Substitutions in a minibinder against a peptidase inhibitor family I36 protein

The target, from Actinomycetes: MRKVKMMRTAAALALAVGTMTAVTATQAQAAEAAASHGCPSGYVCAYPGAGWNGDRPSHKWYTYGAHNLSNMVGTYRLYNNQTGGATVRTCTGYNGTGCQGYLPAGWYIDKDMTPINSITLQP

The starting binder, 77 residues long: QDREMLREMAEDFSDSFLSSNPELKKKFKKAAKKVKSLLEYVALAKKYAYKLTGASRETRENFLDVMDKIEEELKAQ

Modelled complex:
Amino acid sequence: MRKVKMMRTAAALALAVGTMTAVTATQAQAAEAAASHGCPSGYVCAYPGAGWNGDRPSHKWYTYGAHNLSNMVGTYRLYNNQTGGATVRTCTGYNGTGCQGYLPAGWYIDKDMTPINSITLQP
Amino acid sequence: QDREMLREMAEDFSDSFLSSNPELKKKFKKAAKKVKSLLEYVALAKKYAYKLTGASRETRENFLDVMDKIEEELKAQ
Repeated sequence: MRKVKMMRTAAALALAVGTMTAVTATQAQAAEAAASHGCPSGYVCAYPGAGWNGDRPSHKWYTYGAHNLSNMVGTYRLYNNQTGGATVRTCTGYNGTGCQGYLPAGWYIDKDMTPINSITLQP
Repeated sequence: QDREMLREMAEDFSDSFLSSNPELKKKFKKAAKKVKSLLEYVALAKKYAYKLTGASRETRENFLDVMDKIEEELKAQ
């Protein structure tokens, strides 16, 4: 029995690796174009600190209504990447109670989230 | 649009933007008590955007853009 010369199709795999690198870079850039700062379109995202955290949100929210928070201490960048002019409010109570401010779609605010116990997403 | 919503936006953004400098925030709040309209409040907030020297260019520009949006909505009413 002889070894099959399938090792020479490994040169095609090396070209596929180069193709996959180019495809990966293209797909990553297309995904980045559809997402802003790692926040997908239609989402609200939060980032620890007063920056984009290397485009890595620590929190994401999609559905309208109240979202209770936990362990969000200190400053976060809250980014509203929702569509349709939807807004976000920050609330000192749970279940969307004691809300303040409005964050318009496309905008971000650097805010001390320590006293904030929920956010609301609304159309 | 809803003027109360625009007031809450202006106040929340100003409070958050100035939170890194409590003394400047205190001066802003004192000056803000003397304004007679939300448009004057927005103009004052824009002035203070340049007084916060520790803010990054990105953070200051975002704040100014929010204030410009609020002003635009107020003038359309």

Binder helices 1 and 4 lie against target strands and loops, covering the exposed nonpolar side chains of Y102, L103, P104, W107, Y108 and I109, with the target's charged R77, R89 and K111 alongside. All structures are computed, and each substitution's effect is inferred from the modelled interface rather than measured. The starting binder is the first running best.

Problem: Does E8->H improve binding, or is it a liability?

Solution: It's predicted to be a large liability. In helix 1, E8 forms a salt bridge with the target's R89, hydrogen-bonds to its G101 backbone and rests against its Y102. With histidine, no reliable complex emerges, plausibly because R89 loses its negative partner.

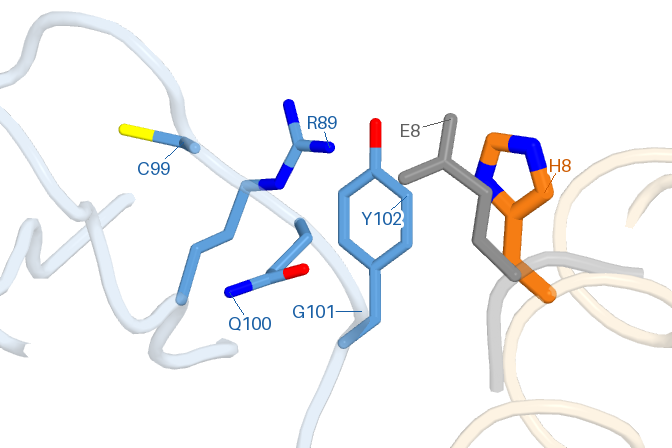
E8->H beside target R89, G101 and Y102, with the old side chain gray, the new one orange and target residues blue. These views use one predicted model apiece and draw its polar contacts as dashes; the discussion ignores those that don't recur across predictions.

Problem: Say whether M9->V, E58->L and T59->M together hurt or help binding.

Solution: They hurt badly in the prediction. M9 covers the target's Y102 and P104, while in helix 4, E58 pairs with target R77 and T59 grazes target D110. The variant has no dependable placement. Lost packing or lost charge could be responsible.

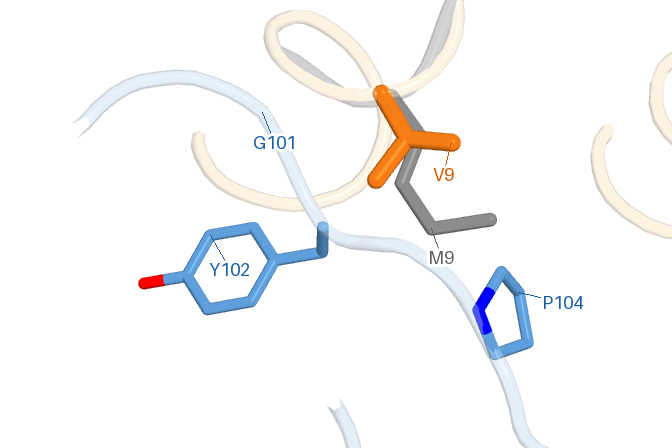
M9->V laid onto the earlier pose, near target G101, Y102 and P104.

Problem: Does V35->A compromise binding relative to the running best?

Solution: No, it's a large predicted improvement, and it carries forward. Neither valine nor alanine at this loop position keeps contact with the target. Elsewhere, binder S16 now meets target K111, and binder T59 hydrogen-bonds to target D110. The smaller side chain may let the helices settle differently.

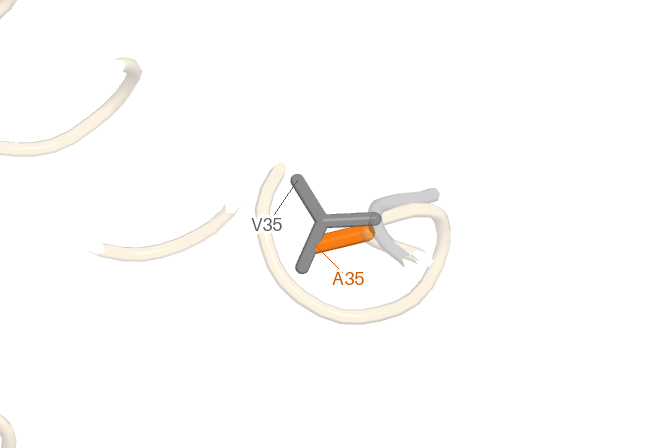
V35->A, with no target residue close enough to draw.

Problem: Does M9->I improve binding, or is it a liability?

Solution: It's a large computed liability. M9 now spans the target's Y102, P104 and W107, but the isoleucine variant docks unconvincingly. A shorter, branched side chain may fit less easily in this design.

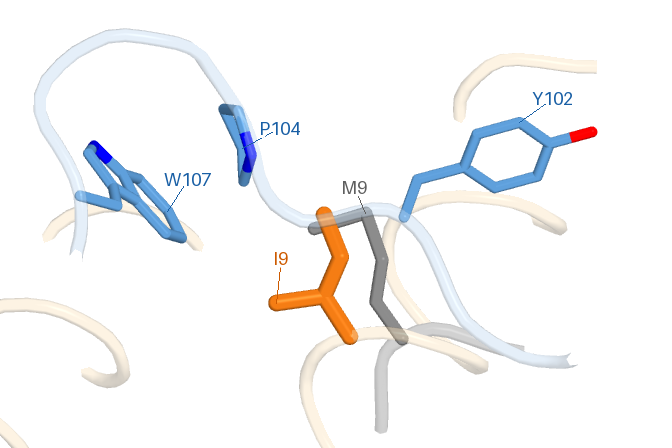
M9->I beside target Y102, P104 and W107.

Problem: Say whether M9->F hurts or helps binding.

Solution: It is predicted to hurt severely. Phenylalanine keeps the position nonpolar, yet the binder's placement becomes uncertain. A rigid ring may not follow the target's Y102, P104 and W107 as flexible methionine does.

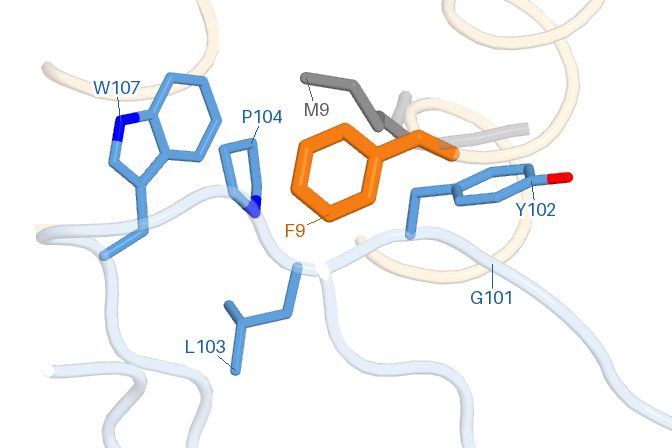
M9->F laid onto the earlier pose, near target Y102, P104 and W107.

Problem: Does E8->F compromise binding relative to the running best?

Solution: Yes, predicted binding falls sharply. The ring only brushes the target's Y102, giving up glutamate's bonds to R89 and G101. Binder S16, E58 and T59 also lose contacts. As with histidine, a ring seems a poor replacement for the carboxylate.

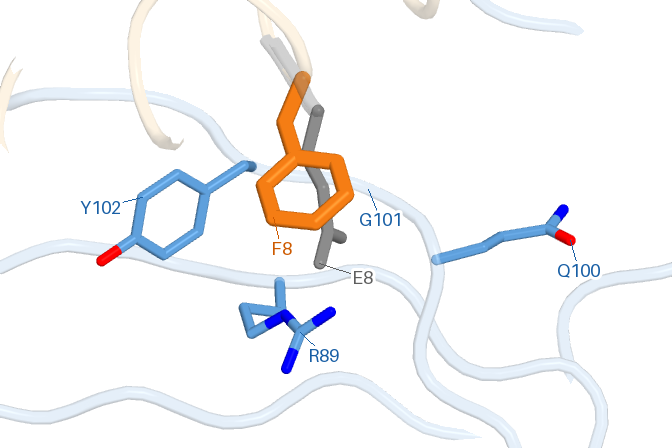
E8->F beside target R89, G101 and Y102.

Problem: Do M9->I, S19->K and E61->Q together improve binding, or are they a liability?

Solution: They greatly improve predicted binding, and all three join the running best. I9 retains methionine's contacts with target Y102, P104 and W107. In helix 1, K19 forms a salt bridge with target D112, where serine made no lasting contact. Position 61, in helix 4, stays off the interface. Since M9->I alone fares poorly, one or both companions appear to compensate, perhaps through the new charge pair.

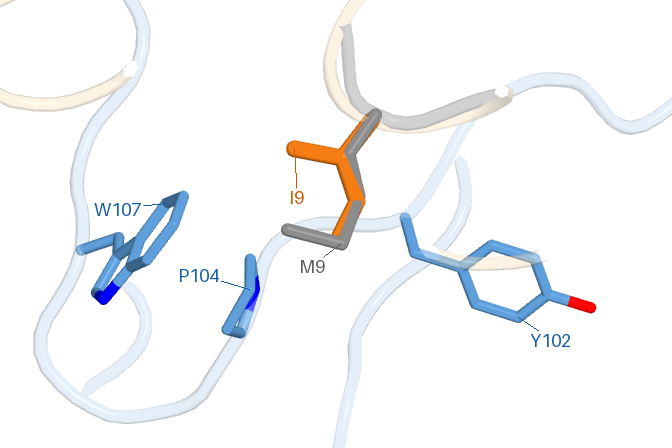
M9->I beside target Y102, P104 and W107.

Problem: Say whether T59->K, V66->Q and I70->V together hurt or help binding.

Solution: They hurt heavily in the model, leaving no trustworthy pose. T59 hydrogen-bonds to the target's D110, while further along helix 4, V66 leans on target W107 and I70 skims it. Losing that bond or weakening the nonpolar cover on tryptophan could explain the drop.

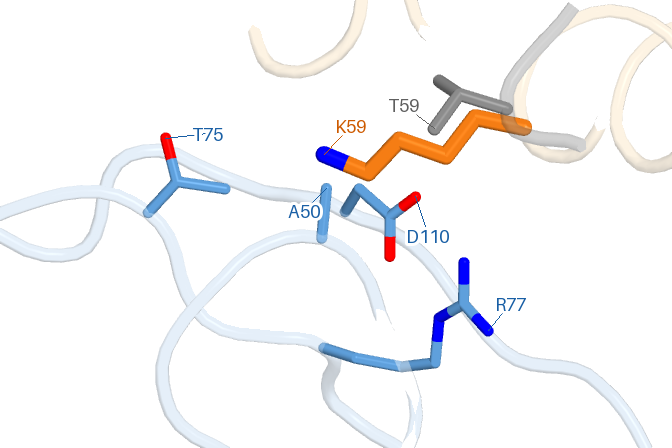
T59->K laid onto the earlier pose, near target R77 and D110.

Problem: Do E8->D, N62->H and K69->Q together compromise binding relative to the running best?

Solution: Yes, severely, according to the prediction, and the docking becomes unreliable. Aspartate keeps E8's charge but may fall short of target R89. In helix 4, N62 hydrogen-bonds to the target's Y108 backbone, and K69 lies against its W107. No single substitution can be blamed.

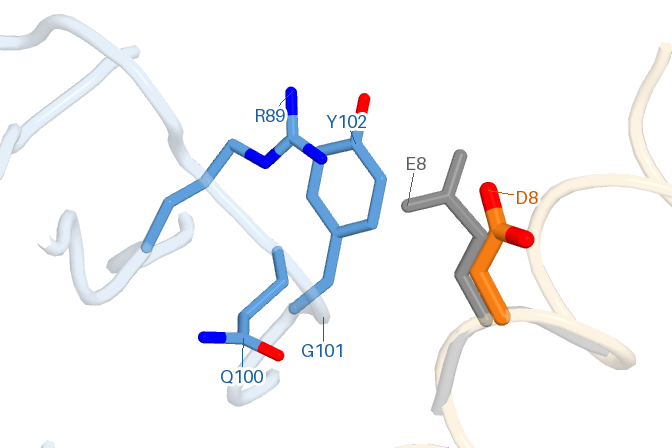
E8->D laid onto the earlier pose, near target R89 and Y102.

Problem: Does F13->N improve binding, or is it a liability?

Solution: It's a major predicted liability. F13, in helix 1, nestles among the target's L103, W107, Y108 and I109. Asparagine instead touches I109 and hydrogen-bonds to the D110 backbone. The binder shifts, making other nonpolar contacts but separating its E8 from target R89 and Y102. The ring probably anchors the pose.

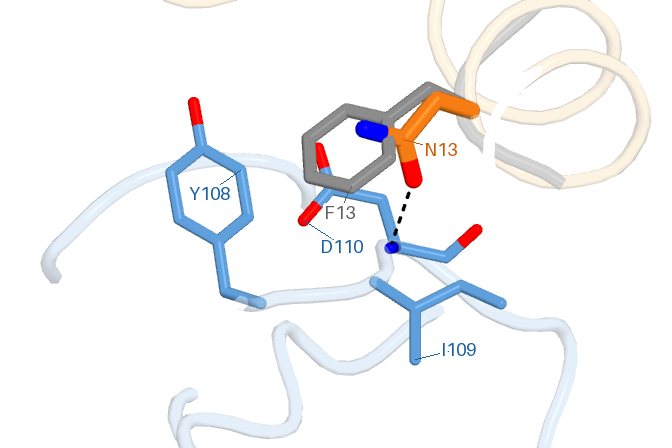
F13->N near target Y108, I109 and D110, with the old binder laid onto the new pose.

Problem: Say whether V66->L hurts or helps binding.

Solution: It is expected to hurt greatly. Valine sits against the target's W107, and with leucine no convincing complex forms. Both are nonpolar, so size or shape is the likely difficulty.

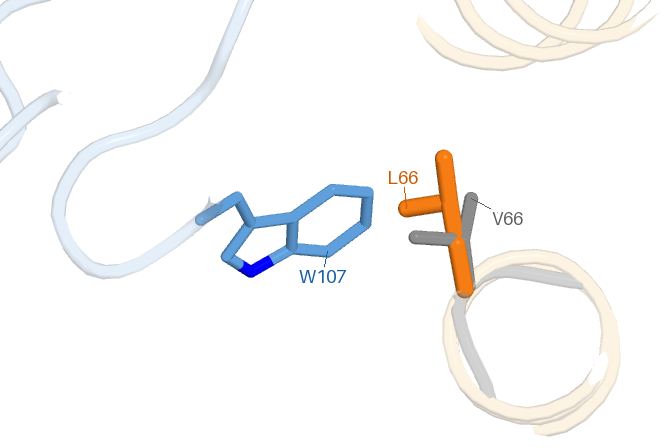
V66->L laid onto the earlier pose, beside target W107.

Problem: Do M5->S, F13->H and N62->L together compromise binding relative to the running best?

Solution: Yes, computed binding is far worse, and the pose is uncertain. Serine offers less surface than M5, in helix 1, to target Y102. Histidine brings polarity into F13's nonpolar niche, and leucine's side chain cannot hydrogen-bond to the target's Y108 backbone. Any of these could contribute.

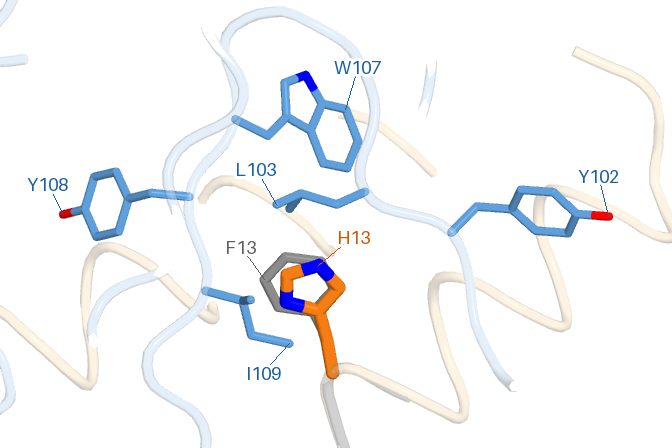
F13->H laid onto the earlier pose, near target L103, W107, Y108 and I109.

Problem: Does S16->T improve binding, or is it a liability?

Solution: It's predicted to be a serious liability. S16, in helix 1, fits against the target's I109 and K111. Threonine adds just a methyl group, yet the binder finds no dependable position, which suggests tight space.

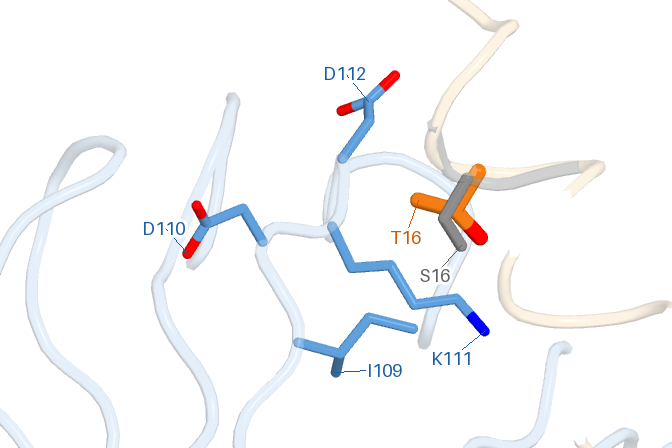
S16->T laid onto the earlier pose, near target I109 and K111.

Problem: Say whether D12->F, E58->Y and N62->H together hurt or help binding.

Solution: Neither; predicted binding is about the same, so the running best stays. In helix 1, F12 trades aspartate's salt bridge with target K111 for broad packing across T90, G101, Y102, L103, I109 and K111. Y58 hydrogen-bonds to target Y108 instead of engaging W52 and R77. H62 keeps asparagine's contacts, while binder T59 loses its hydrogen bond to target D110. Gains and losses may cancel.

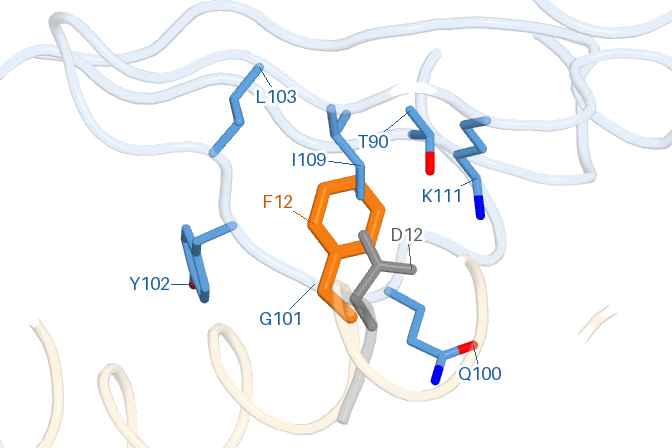
D12->F beside target T90, G101, Y102, L103, I109 and K111.

Problem: Does S16->Y compromise binding relative to the running best?

Solution: Yes, by a wide predicted margin. Serine's fit against target I109 and K111 gives way to an unreliable pose. As with threonine, crowding is a plausible cause.

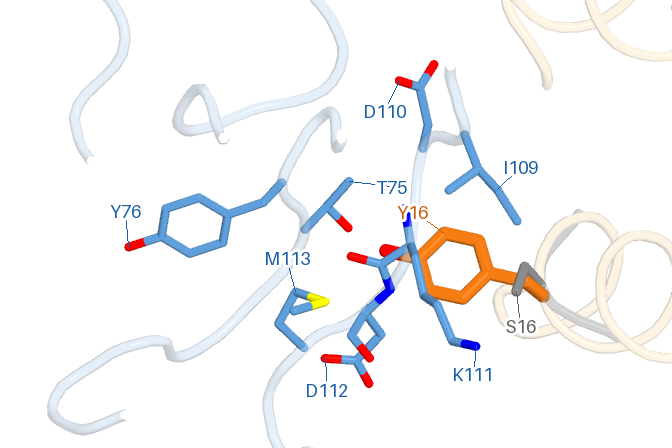
S16->Y laid onto the earlier pose, near target I109, D110, K111 and D112.

Problem: Does L52->N improve binding, or is it a liability?

Solution: It improves predicted binding and is kept. Neither residue at this binder loop position steadily touches the target. Binder K19 gains packing against target D112, while binder E58 loses its hydrogen bond to target W52. These contacts do not clearly explain the gain.

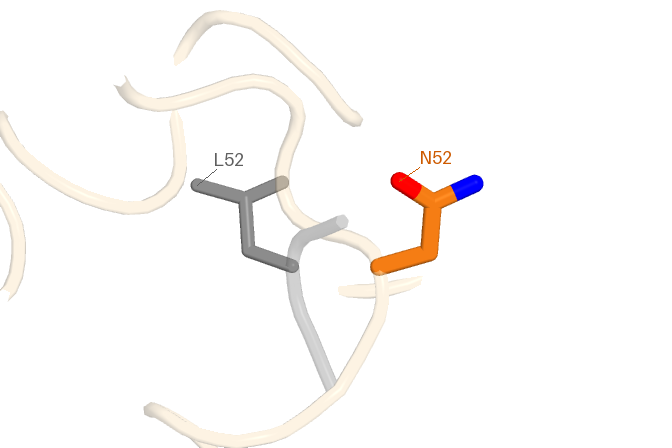
L52->N, with no target residue close enough to draw.

The overall best carries M9->I, S19->K, V35->A, L52->N and E61->Q. It is predicted to bind far better than the start, with a confidently modelled interface.

Its sequence: QDREMLREIAEDFSDSFLKSNPELKKKFKKAAKKAKSLLEYVALAKKYAYKNTGASRETRQNFLDVMDKIEEELKAQ

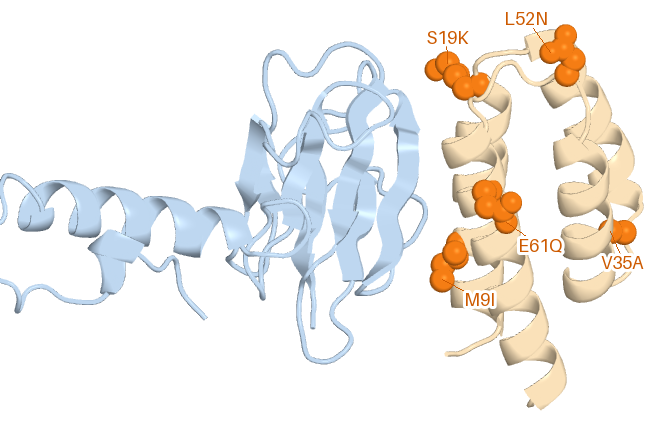
The final complex, with the target pale blue, the binder pale orange and the substituted side chains as orange spheres.

For this target, the predictions favor a nonpolar center with complementary charges around it. At the center, binder F13 sits among target L103, W107, Y108 and I109, binder M5 and I9 cover target Y102, and compact binder V66 joins K69 against target W107. Isoleucine at position 9 is favored only alongside S19->K and E61->Q. Binder position 16 appears to need small serine.

Around that center, the predictions favor binder E8 facing target R89, and the best design also pairs binder K19 with target D112. Binder T59 and N62 supply hydrogen bonds to target D110 and Y108. The salt bridges from binder D12 to target K111 and binder E58 to target R77 seem replaceable, at least in the combination that adds aromatic contacts.

The predictions disfavor rings at binder position 8, phenylalanine at 9, a polar residue at 13, and extra bulk at 16 or 66. They also reward changes away from the interface, namely alanine at 35 and asparagine at 52 in the binder's loops.